# Fitting a nanobody to a helical face of a Flavobacterium DUF4325 protein

This site asks a binder to handle two kinds of chemistry at once. On a largely helical surface of a DUF4325 domain-containing protein from Flavobacterium, aromatic and aliphatic side chains lie beside asparagines and glutamates. A binder has to cover the greasy parts while offering partners to any polar groups it shields from water.

Target sequence: MELILSNYGNVIATDNRSGEIYDIIKKGLTKGESIIIDAKDVTISTKAARIIFGRLYKELKEQFNEKISFRNNNDLFNFSVNEGISTELEN

Starting nanobody (VHH): EVQLVESGGGLVQTGDSLRLSCAASGSTSSITVMAWFRQAPGKQRELVARVDLFGSTRYADFAKVRFTISRDTAKQTVYLQMSSLRPEDTAVYYCAVIGNFRVYWGQGTQVTVSS

Structure prediction before any mutation:
Amino acid sequence: MELILSNYGNVIATDNRSGEIYDIIKKGLTKGESIIIDAKDVTISTKAARIIFGRLYKELKEQFNEKISFRNNNDLFNFSVNEGISTELEN
Amino acid sequence: EVQLVESGGGLVQTGDSLRLSCAASGSTSSITVMAWFRQAPGKQRELVARVDLFGSTRYADFAKVRFTISRDTAKQTVYLQMSSLRPEDTAVYYCAVIGNFRVYWGQGTQVTVSS
Repeated sequence: MELILSNYGNVIATDNRSGEIYDIIKKGLTKGESIIIDAKDVTISTKAARIIFGRLYKELKEQFNEKISFRNNNDLFNFSVNEGISTELEN
Repeated sequence: EVQLVESGGGLVQTGDSLRLSCAASGSTSSITVMAWFRQAPGKQRELVARVDLFGSTRYADFAKVRFTISRDTAKQTVYLQMSSLRPEDTAVYYCAVIGNFRVYWGQGTQVTVSS
């Protein structure tokens, strides 16, 4: 399954949008699919990254990198995702 | 693949200081967050402090005054300076690093503070 993040906007920062993206990814994972995230031209807040990818990391642990892959992601996006994962570990 | 080597733990007395070190090796260029966690007997593992690649830090409430996290980016090493140690600081202290959407954990180093 390929998920094009820019279909949800070039800036992903709201709880509702983040929850929607998480639910789509979770449905794909439940069907046994691997998910390819296309992050071209997308900025994500650390809060949104926590809601989407931090939660997924906590649920999947080591399987996260087996089930989730990224394309066209830049260093700023990567920083936000790593920050989201880090923040979720605090809970 | 990141390997973590922790050091600096031991047995000390109330009021003493200790400096913990954690050196990261391997694929370290992707590391964006380095952190210390601790786990006391019978308790859940808890954050002590973290630092990101820009130098921004966060501390648990119990650590804000007495502990200082720092990193040496050239050595890919994170430090925890612990001052005014108390018996309740007794725990296994774990290094954690986050990079490439992955969390790496150290084996832990024991800190024991006697009265």

All the structures here, and every gain or loss in binding, came from calculation rather than experiment. Numbering runs sequentially along each chain, not by an antibody scheme. Mutations are always in the nanobody, and each variant was built on and compared with the working design, the best one up to that point.

## CDR2 and CDR3 at the acidic and aromatic patches

The first variant combined R50D, G99T and F101S. Arg50 had formed salt bridges with target Glu83 and Glu90 and a hydrogen bond to Ser86, while Gly99 grazed Asn82. Phe101 had packed against target Phe64, Phe70, Asn78, Val81 and Asn82, with backbone hydrogen bonds to Asn65 and Asn82. Predicted binding was much weaker, and no reliable pose emerged. Placing an acid near two glutamates and removing a well-packed ring were both plausible causes.

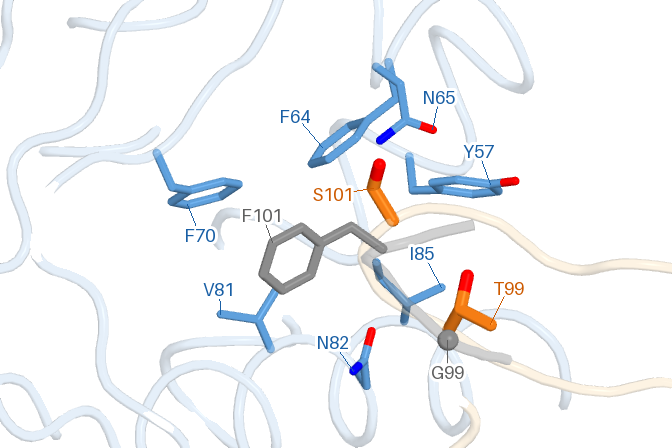
F101S and G99T overlaid on the earlier pose near target Phe64, Phe70 and Asn82, with old side chains gray, new ones orange and target residues blue. Only one of the repeated predictions is pictured each time, with dashes for its possible hydrogen bonds; the text follows the consensus of the predictions, so the two can differ.

R50K, on its own, swapped that same bridging arginine for another cation. Predicted binding was stronger, and this became the working design. Lys50 kept the links to target Glu90 and Ser86, lost the bridge to Glu83 and added a hydrogen bond to Thr87. Its compact ammonium group may have fitted among the hydroxyls better than a broad guanidinium.

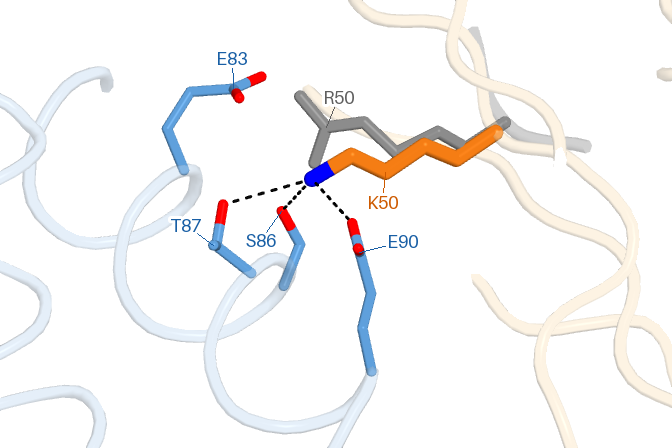
R50K with target Glu83, Ser86, Thr87 and Glu90.

## The rim at target Tyr57 and Leu89

V103H replaced a CDR3 valine that packed against target Tyr57 and Leu89 and made a backbone hydrogen bond to Tyr57. Binding was predicted to be far weaker. His103 kept all those contacts, and only the packing of nanobody Arg58 on target Glu90 disappeared, so the contacts explained little. Partly burying a polar ring may have been costly.

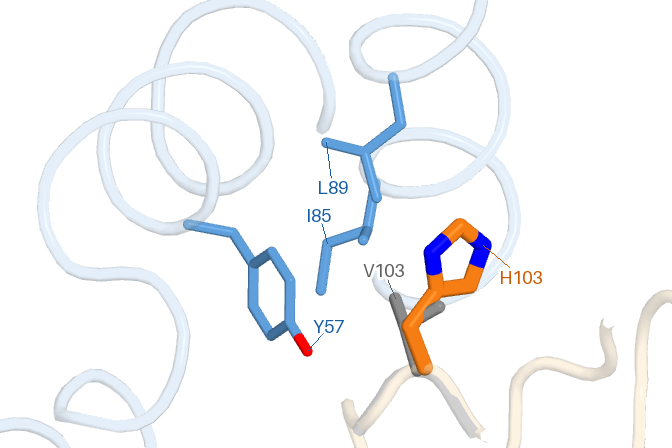
V103H beside target Tyr57, Ile85 and Leu89.

V103P changed the same valine, together with R58T, at an arginine that lay against target Glu90 and formed a salt bridge with it. The pair weakened predicted binding. Thr58 had no lasting contact, and Pro103 kept the packing but lost the backbone hydrogen bond. Nanobody Leu53 and Phe101 also lost contacts with target Phe79 and Asn65, respectively. The missing salt bridge was a reasonable suspect, though it was not tested alone.

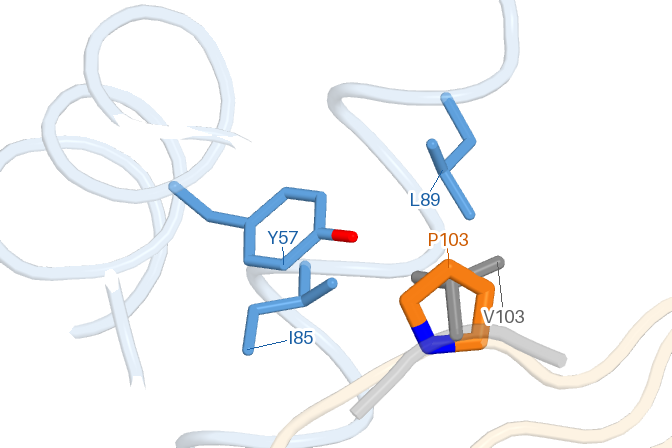
V103P beside target Tyr57, Ile85 and Leu89.

V103W put the largest side chain in the valine's place against target Tyr57 and Leu89. Modelled binding came out much weaker. Trp103 kept the original contacts and also reached Ser86, while the backbone hydrogen bond to target Asn65 passed from Phe101 to Asn100. The bulk may have nudged CDR3 out of position, despite touching more of the target.

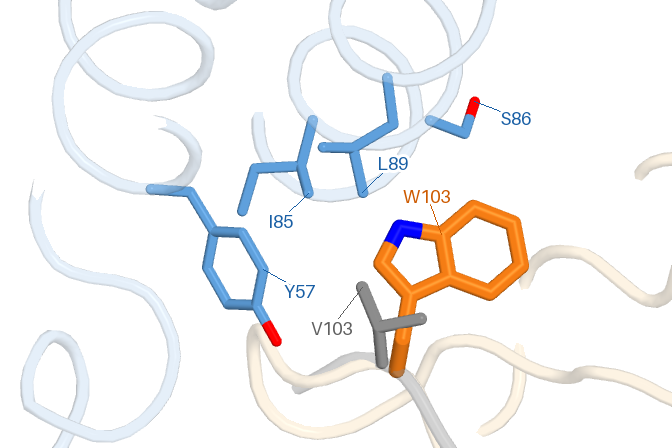
V103W with target Tyr57, Ile85, Ser86 and Leu89.

The next variant joined V103P, at that same rim, to S30G and V33I in CDR1. Ser30 had only brushed target Asn82, and Val33 had rested on Ser86. Predicted binding grew stronger, and all three mutations entered the working design.

Ile33 spanned target Asn82, Glu83 and Ser86, Gly30 stayed peripheral, and Pro103 again packed without the hydrogen bond. Lys50 picked up the Glu83 salt bridge and framework Phe37 packed on target Leu89, although Arg58 lost its packing on Glu90. The extra carbon of isoleucine plausibly filled a gap, but no single mutation could be credited.

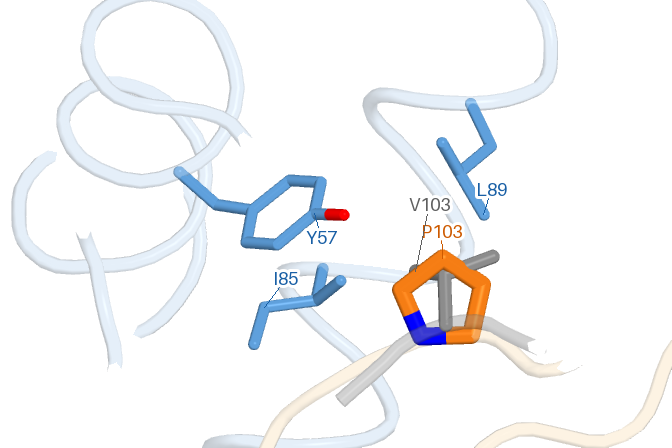
V103P against target Tyr57, Ile85 and Leu89.

## Around target Phe79 and Asn82

T32I, L53A and R102A came together. Thr32 had packed on target Phe79 and hydrogen-bonded to Asn82. Leu53 barely reached Phe79, and Arg102 skimmed Tyr57, Asn65, Asn82 and Ile85. The result was weaker predicted binding. Ile32 packed on Phe79 and Asn82 but had no hydroxyl for the hydrogen bond, Ala53 lost touch, and Ala102 remained marginal. Covering the asparagine's amide without pairing with it may have been the cost.

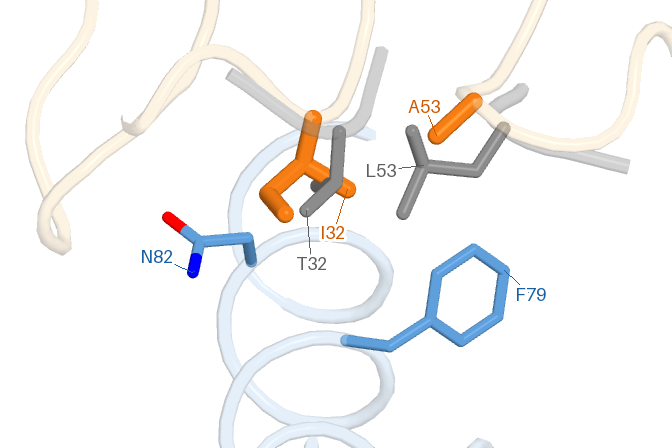
T32I and L53A near target Phe79 and Asn82.

L53G and F54G removed two CDR2 side chains, the leucine at the edge of target Phe79 and the phenylalanine packed against it. Predicted binding weakened. Neither glycine held a contact, Thr32 lost its hold on target Phe79 and Asn82, and Phe37 came off Leu89, although Arg102 now packed on Asn65. Lost aromatic packing and a floppier loop could both have contributed.

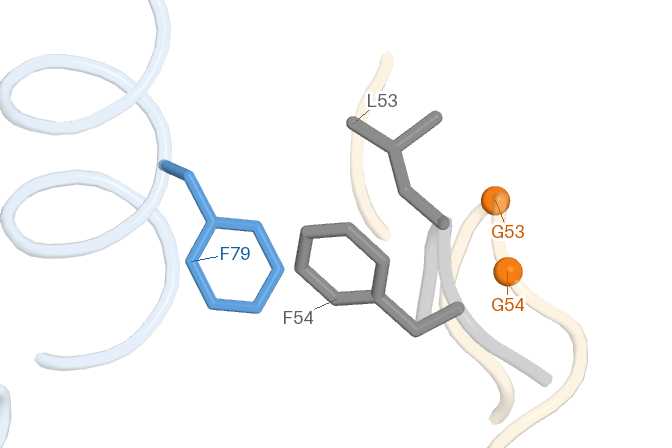
F54G and L53G beside target Phe79.

F54L and F101Q changed two nanobody rings, one on target Phe79 and the other among Phe64, Phe70, Asn78 and Val81. Computed binding was far weaker. Leu54 made no persistent contact. Gln101 kept some packing and hydrogen-bonded to Asn78, but no longer packed on Phe64. Arg102 gained contacts with target Phe64 and Asn65, while the Lys50 bridge to Glu83 was among several losses. New polar bonds apparently could not make up for the missing rings.

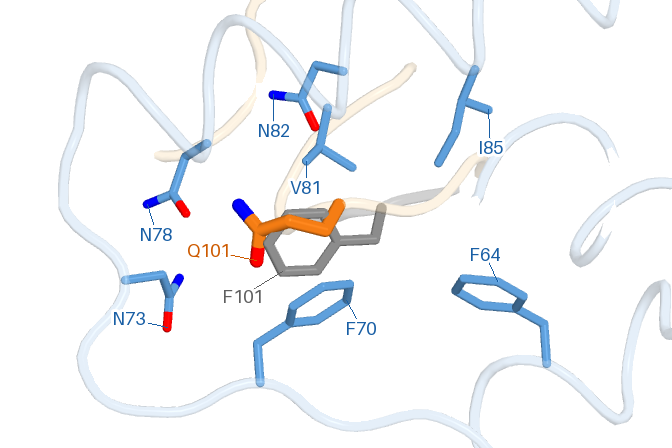
F101Q among target Phe64, Phe70, Asn78, Val81 and Asn82.

I98L and F101P altered the isoleucine lying across target Asn82, Ser86 and Leu89, along with the phenylalanine in the Phe64 and Phe70 pocket. Predicted binding was again much weaker, with no dependable pose. Proline would probably underfill the pocket and constrain a backbone that had hydrogen-bonded to Asn82. The leucine's share was unclear.

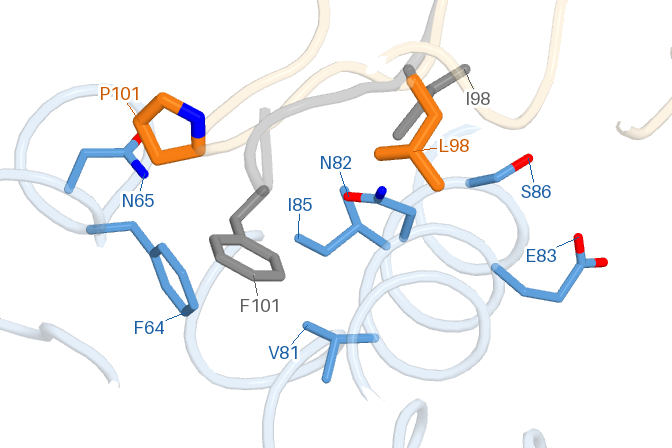
F101P and I98L overlaid on the earlier pose near target Phe64, Val81, Asn82 and Ser86.

T32D and L53T replaced the threonine that touched target Phe79 and bonded to Asn82, and the leucine on the fringe of Phe79. Binding was predicted to be stronger, so both were carried forward. Asp32 kept the threonine's contacts and added packing on Asn82, Thr53 stayed marginal, and Ile98 gained contact with target Ile85. A carboxylate is a good acceptor for an asparagine amide, though a more polar residue at the edge of CDR2 may also have helped.

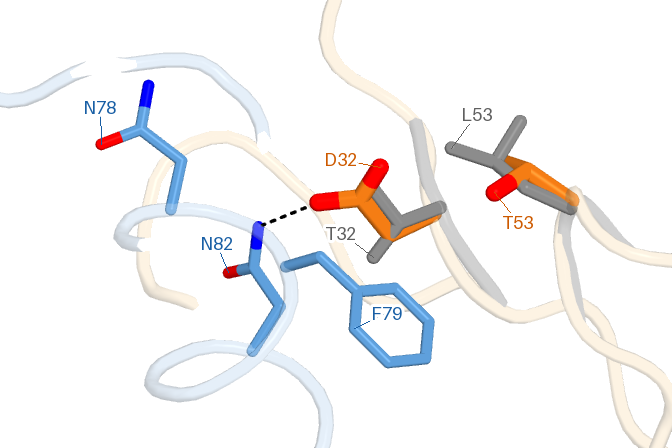
T32D and L53T near target Asn78, Phe79 and Asn82.

D32L, I98S and F101W then changed the aspartate paired with target Asn82, the isoleucine on Asn82, Ile85, Ser86 and Leu89, and the pocket phenylalanine. This variant had far weaker predicted binding and could not be placed with confidence. A lost hydrogen bond, reduced hydrophobic cover and an oversized ring were all possible reasons.

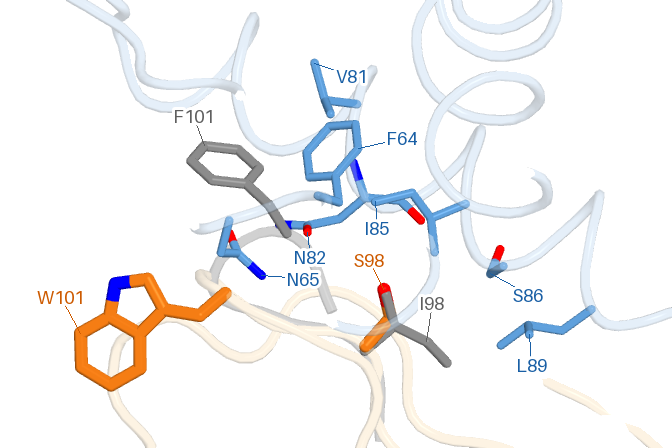
F101W and I98S overlaid on the earlier pose near target Phe64, Asn82, Ile85 and Leu89.

## The glutamates and the flanking loops

R58K and G99P changed the arginine bridging to target Glu90 and the glycine that grazed Asn82. Predicted binding became much weaker. The contacts did not explain it: Lys58 kept the salt bridge, Pro99 still grazed Asn82, and CDR3 even gained packing on target Asn82 and Ile85. Proline may have strained a loop that relied on glycine's backbone freedom.

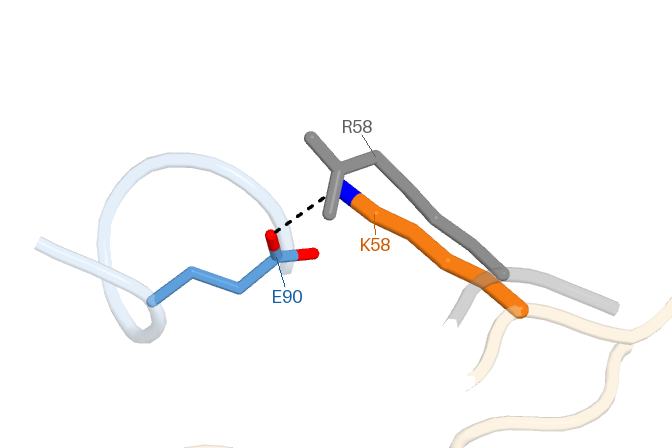
R58K beside target Glu90.

D32V was paired with the reversion K50R. Asp32 had bonded to target Asn82, and Lys50 had engaged Glu83, Ser86, Thr87 and Glu90. Together they gave weaker predicted binding. Val32 packed without a hydrogen bond, and Arg50 kept both salt bridges but missed Thr87. Ile33 and Ile98 also lost some packing. This agreed with the earlier preference for lysine and with the apparent value of a polar partner for Asn82.

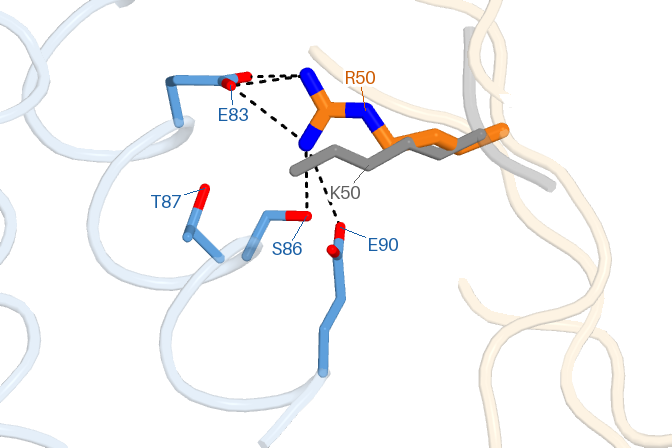
K50R with target Glu83, Ser86, Thr87 and Glu90.

Another variant took K50R, at the same polar cluster, with F54K and P103T, at the residues covering target Phe79 and the Tyr57 and Leu89 rim. Predicted binding was far weaker, and no trustworthy pose was found. Arg50 had been compatible with a pose before, which pointed toward the more polar side chains at two hydrophobic contacts.

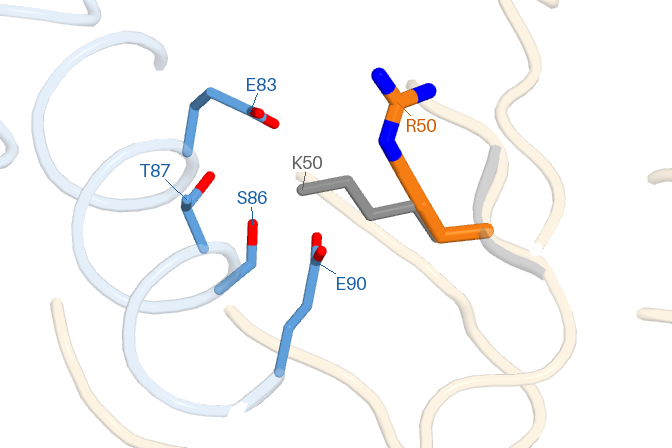
K50R overlaid on the earlier pose near target Glu83, Ser86, Thr87 and Glu90.

R102G and P103E replaced the lightly engaged CDR3 arginine and the proline resting on target Tyr57 and Leu89. The prediction was for much weaker binding, without a credible pose. Glutamate would bring charge onto a hydrophobic patch of an already acidic face, and glycine may have loosened the loop.

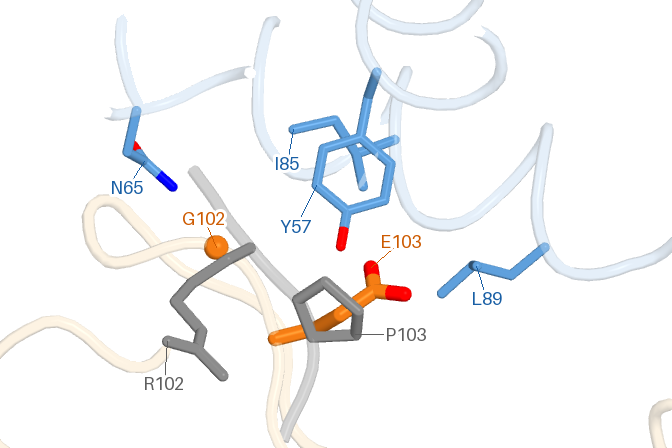
P103E and R102G overlaid on the earlier pose near target Tyr57, Asn65, Ile85 and Leu89.

## Side chains along target Phe79 to Ser86

D52L changed an aspartate that packed on target Phe79 and, in the starting design, had sat near the like-charged Glu83. Predicted binding was weaker. Leu52 still packed on Phe79, but Lys50 lost its hydrogen bond to target Thr87. The aspartate may have helped position that lysine or shape CDR2.

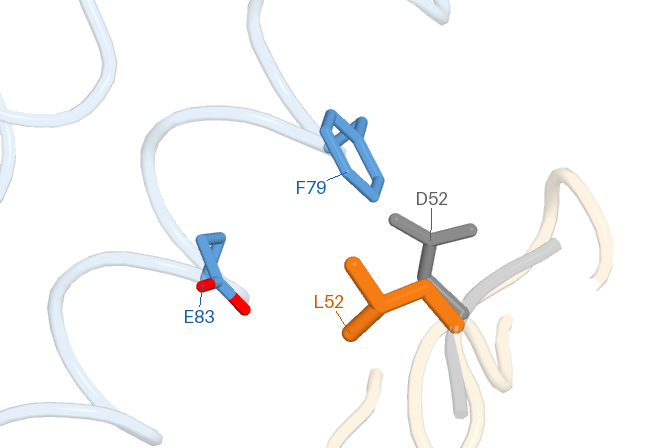
D52L near target Phe79 and Glu83.

D32T and I33L changed the aspartate on target Phe79 and Asn82 and the isoleucine spanning Asn82, Glu83 and Ser86. Modelled binding turned out weaker. Thr32 kept the hydrogen bond but stopped packing on Asn82, and Leu33 only brushed Glu83 and Ser86. Lys50 lost its bonds to both target hydroxyls, and Ile98 left Ile85. Leucine's different branching may have spoiled the fit, although the two mutations were not separated.

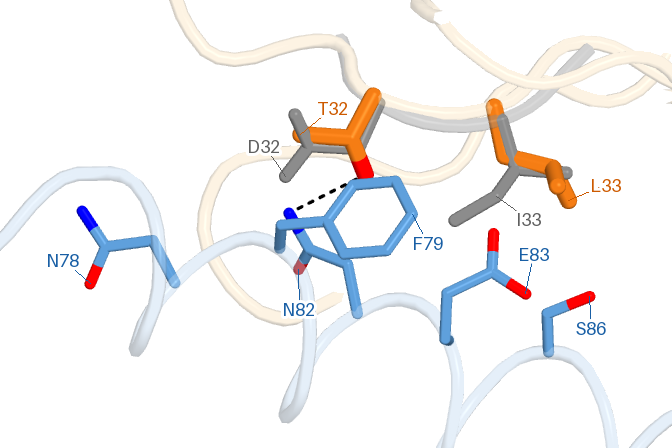
D32T and I33L with target Phe79, Asn82, Glu83 and Ser86.

## What this surface asks of a binder

The best design carried S30G, T32D, V33I, R50K, L53T and V103P. Its predicted binding was much stronger than that of the starting nanobody, and its interface was modelled with confidence.

Final sequence: EVQLVESGGGLVQTGDSLRLSCAASGSTSGIDIMAWFRQAPGKQRELVAKVDTFGSTRYADFAKVRFTISRDTAKQTVYLQMSSLRPEDTAVYYCAVIGNFRPYWGQGTQVTVSS

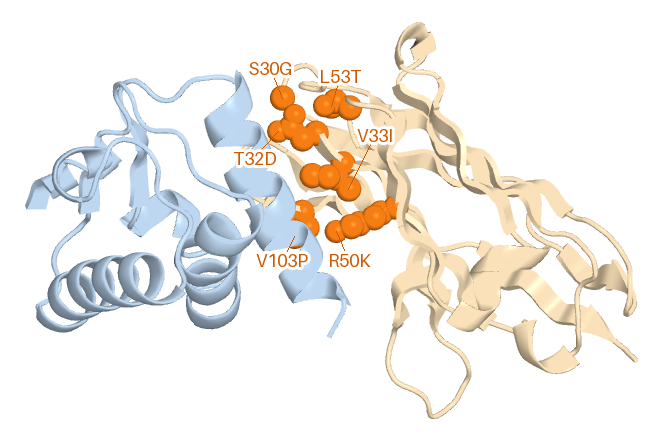
The final complex, with the target pale blue, the nanobody pale orange and side chains that differ from the start as orange spheres.

The predictions favored Phe101 in the pocket formed by target Phe64, Phe70, Asn78 and Val81. Every variant that replaced it fared much worse, though each carried other mutations too. They also favored Phe54 on target Phe79, isoleucines at 33 and 98 along the helix, and a compact nonpolar residue, proline or valine, at 103 against Tyr57 and Leu89. Framework Phe37 and Leu47, never varied, packed on target Leu89 and Glu90.

On the polar side, the predictions favored Lys50 among target Glu83, Ser86, Thr87 and Glu90, with Asp52 nearby and Arg58 as a second partner for Glu90. Position 32 did best with a hydrogen-bonding partner for target Asn82, aspartate in the best design.

The predictions argued against large rings at 103 and against leucine at 52. With less certainty, because the mutations came in groups, they also disfavored acids at 50 or 103, purely hydrophobic side chains at 32, and replacing Gly99.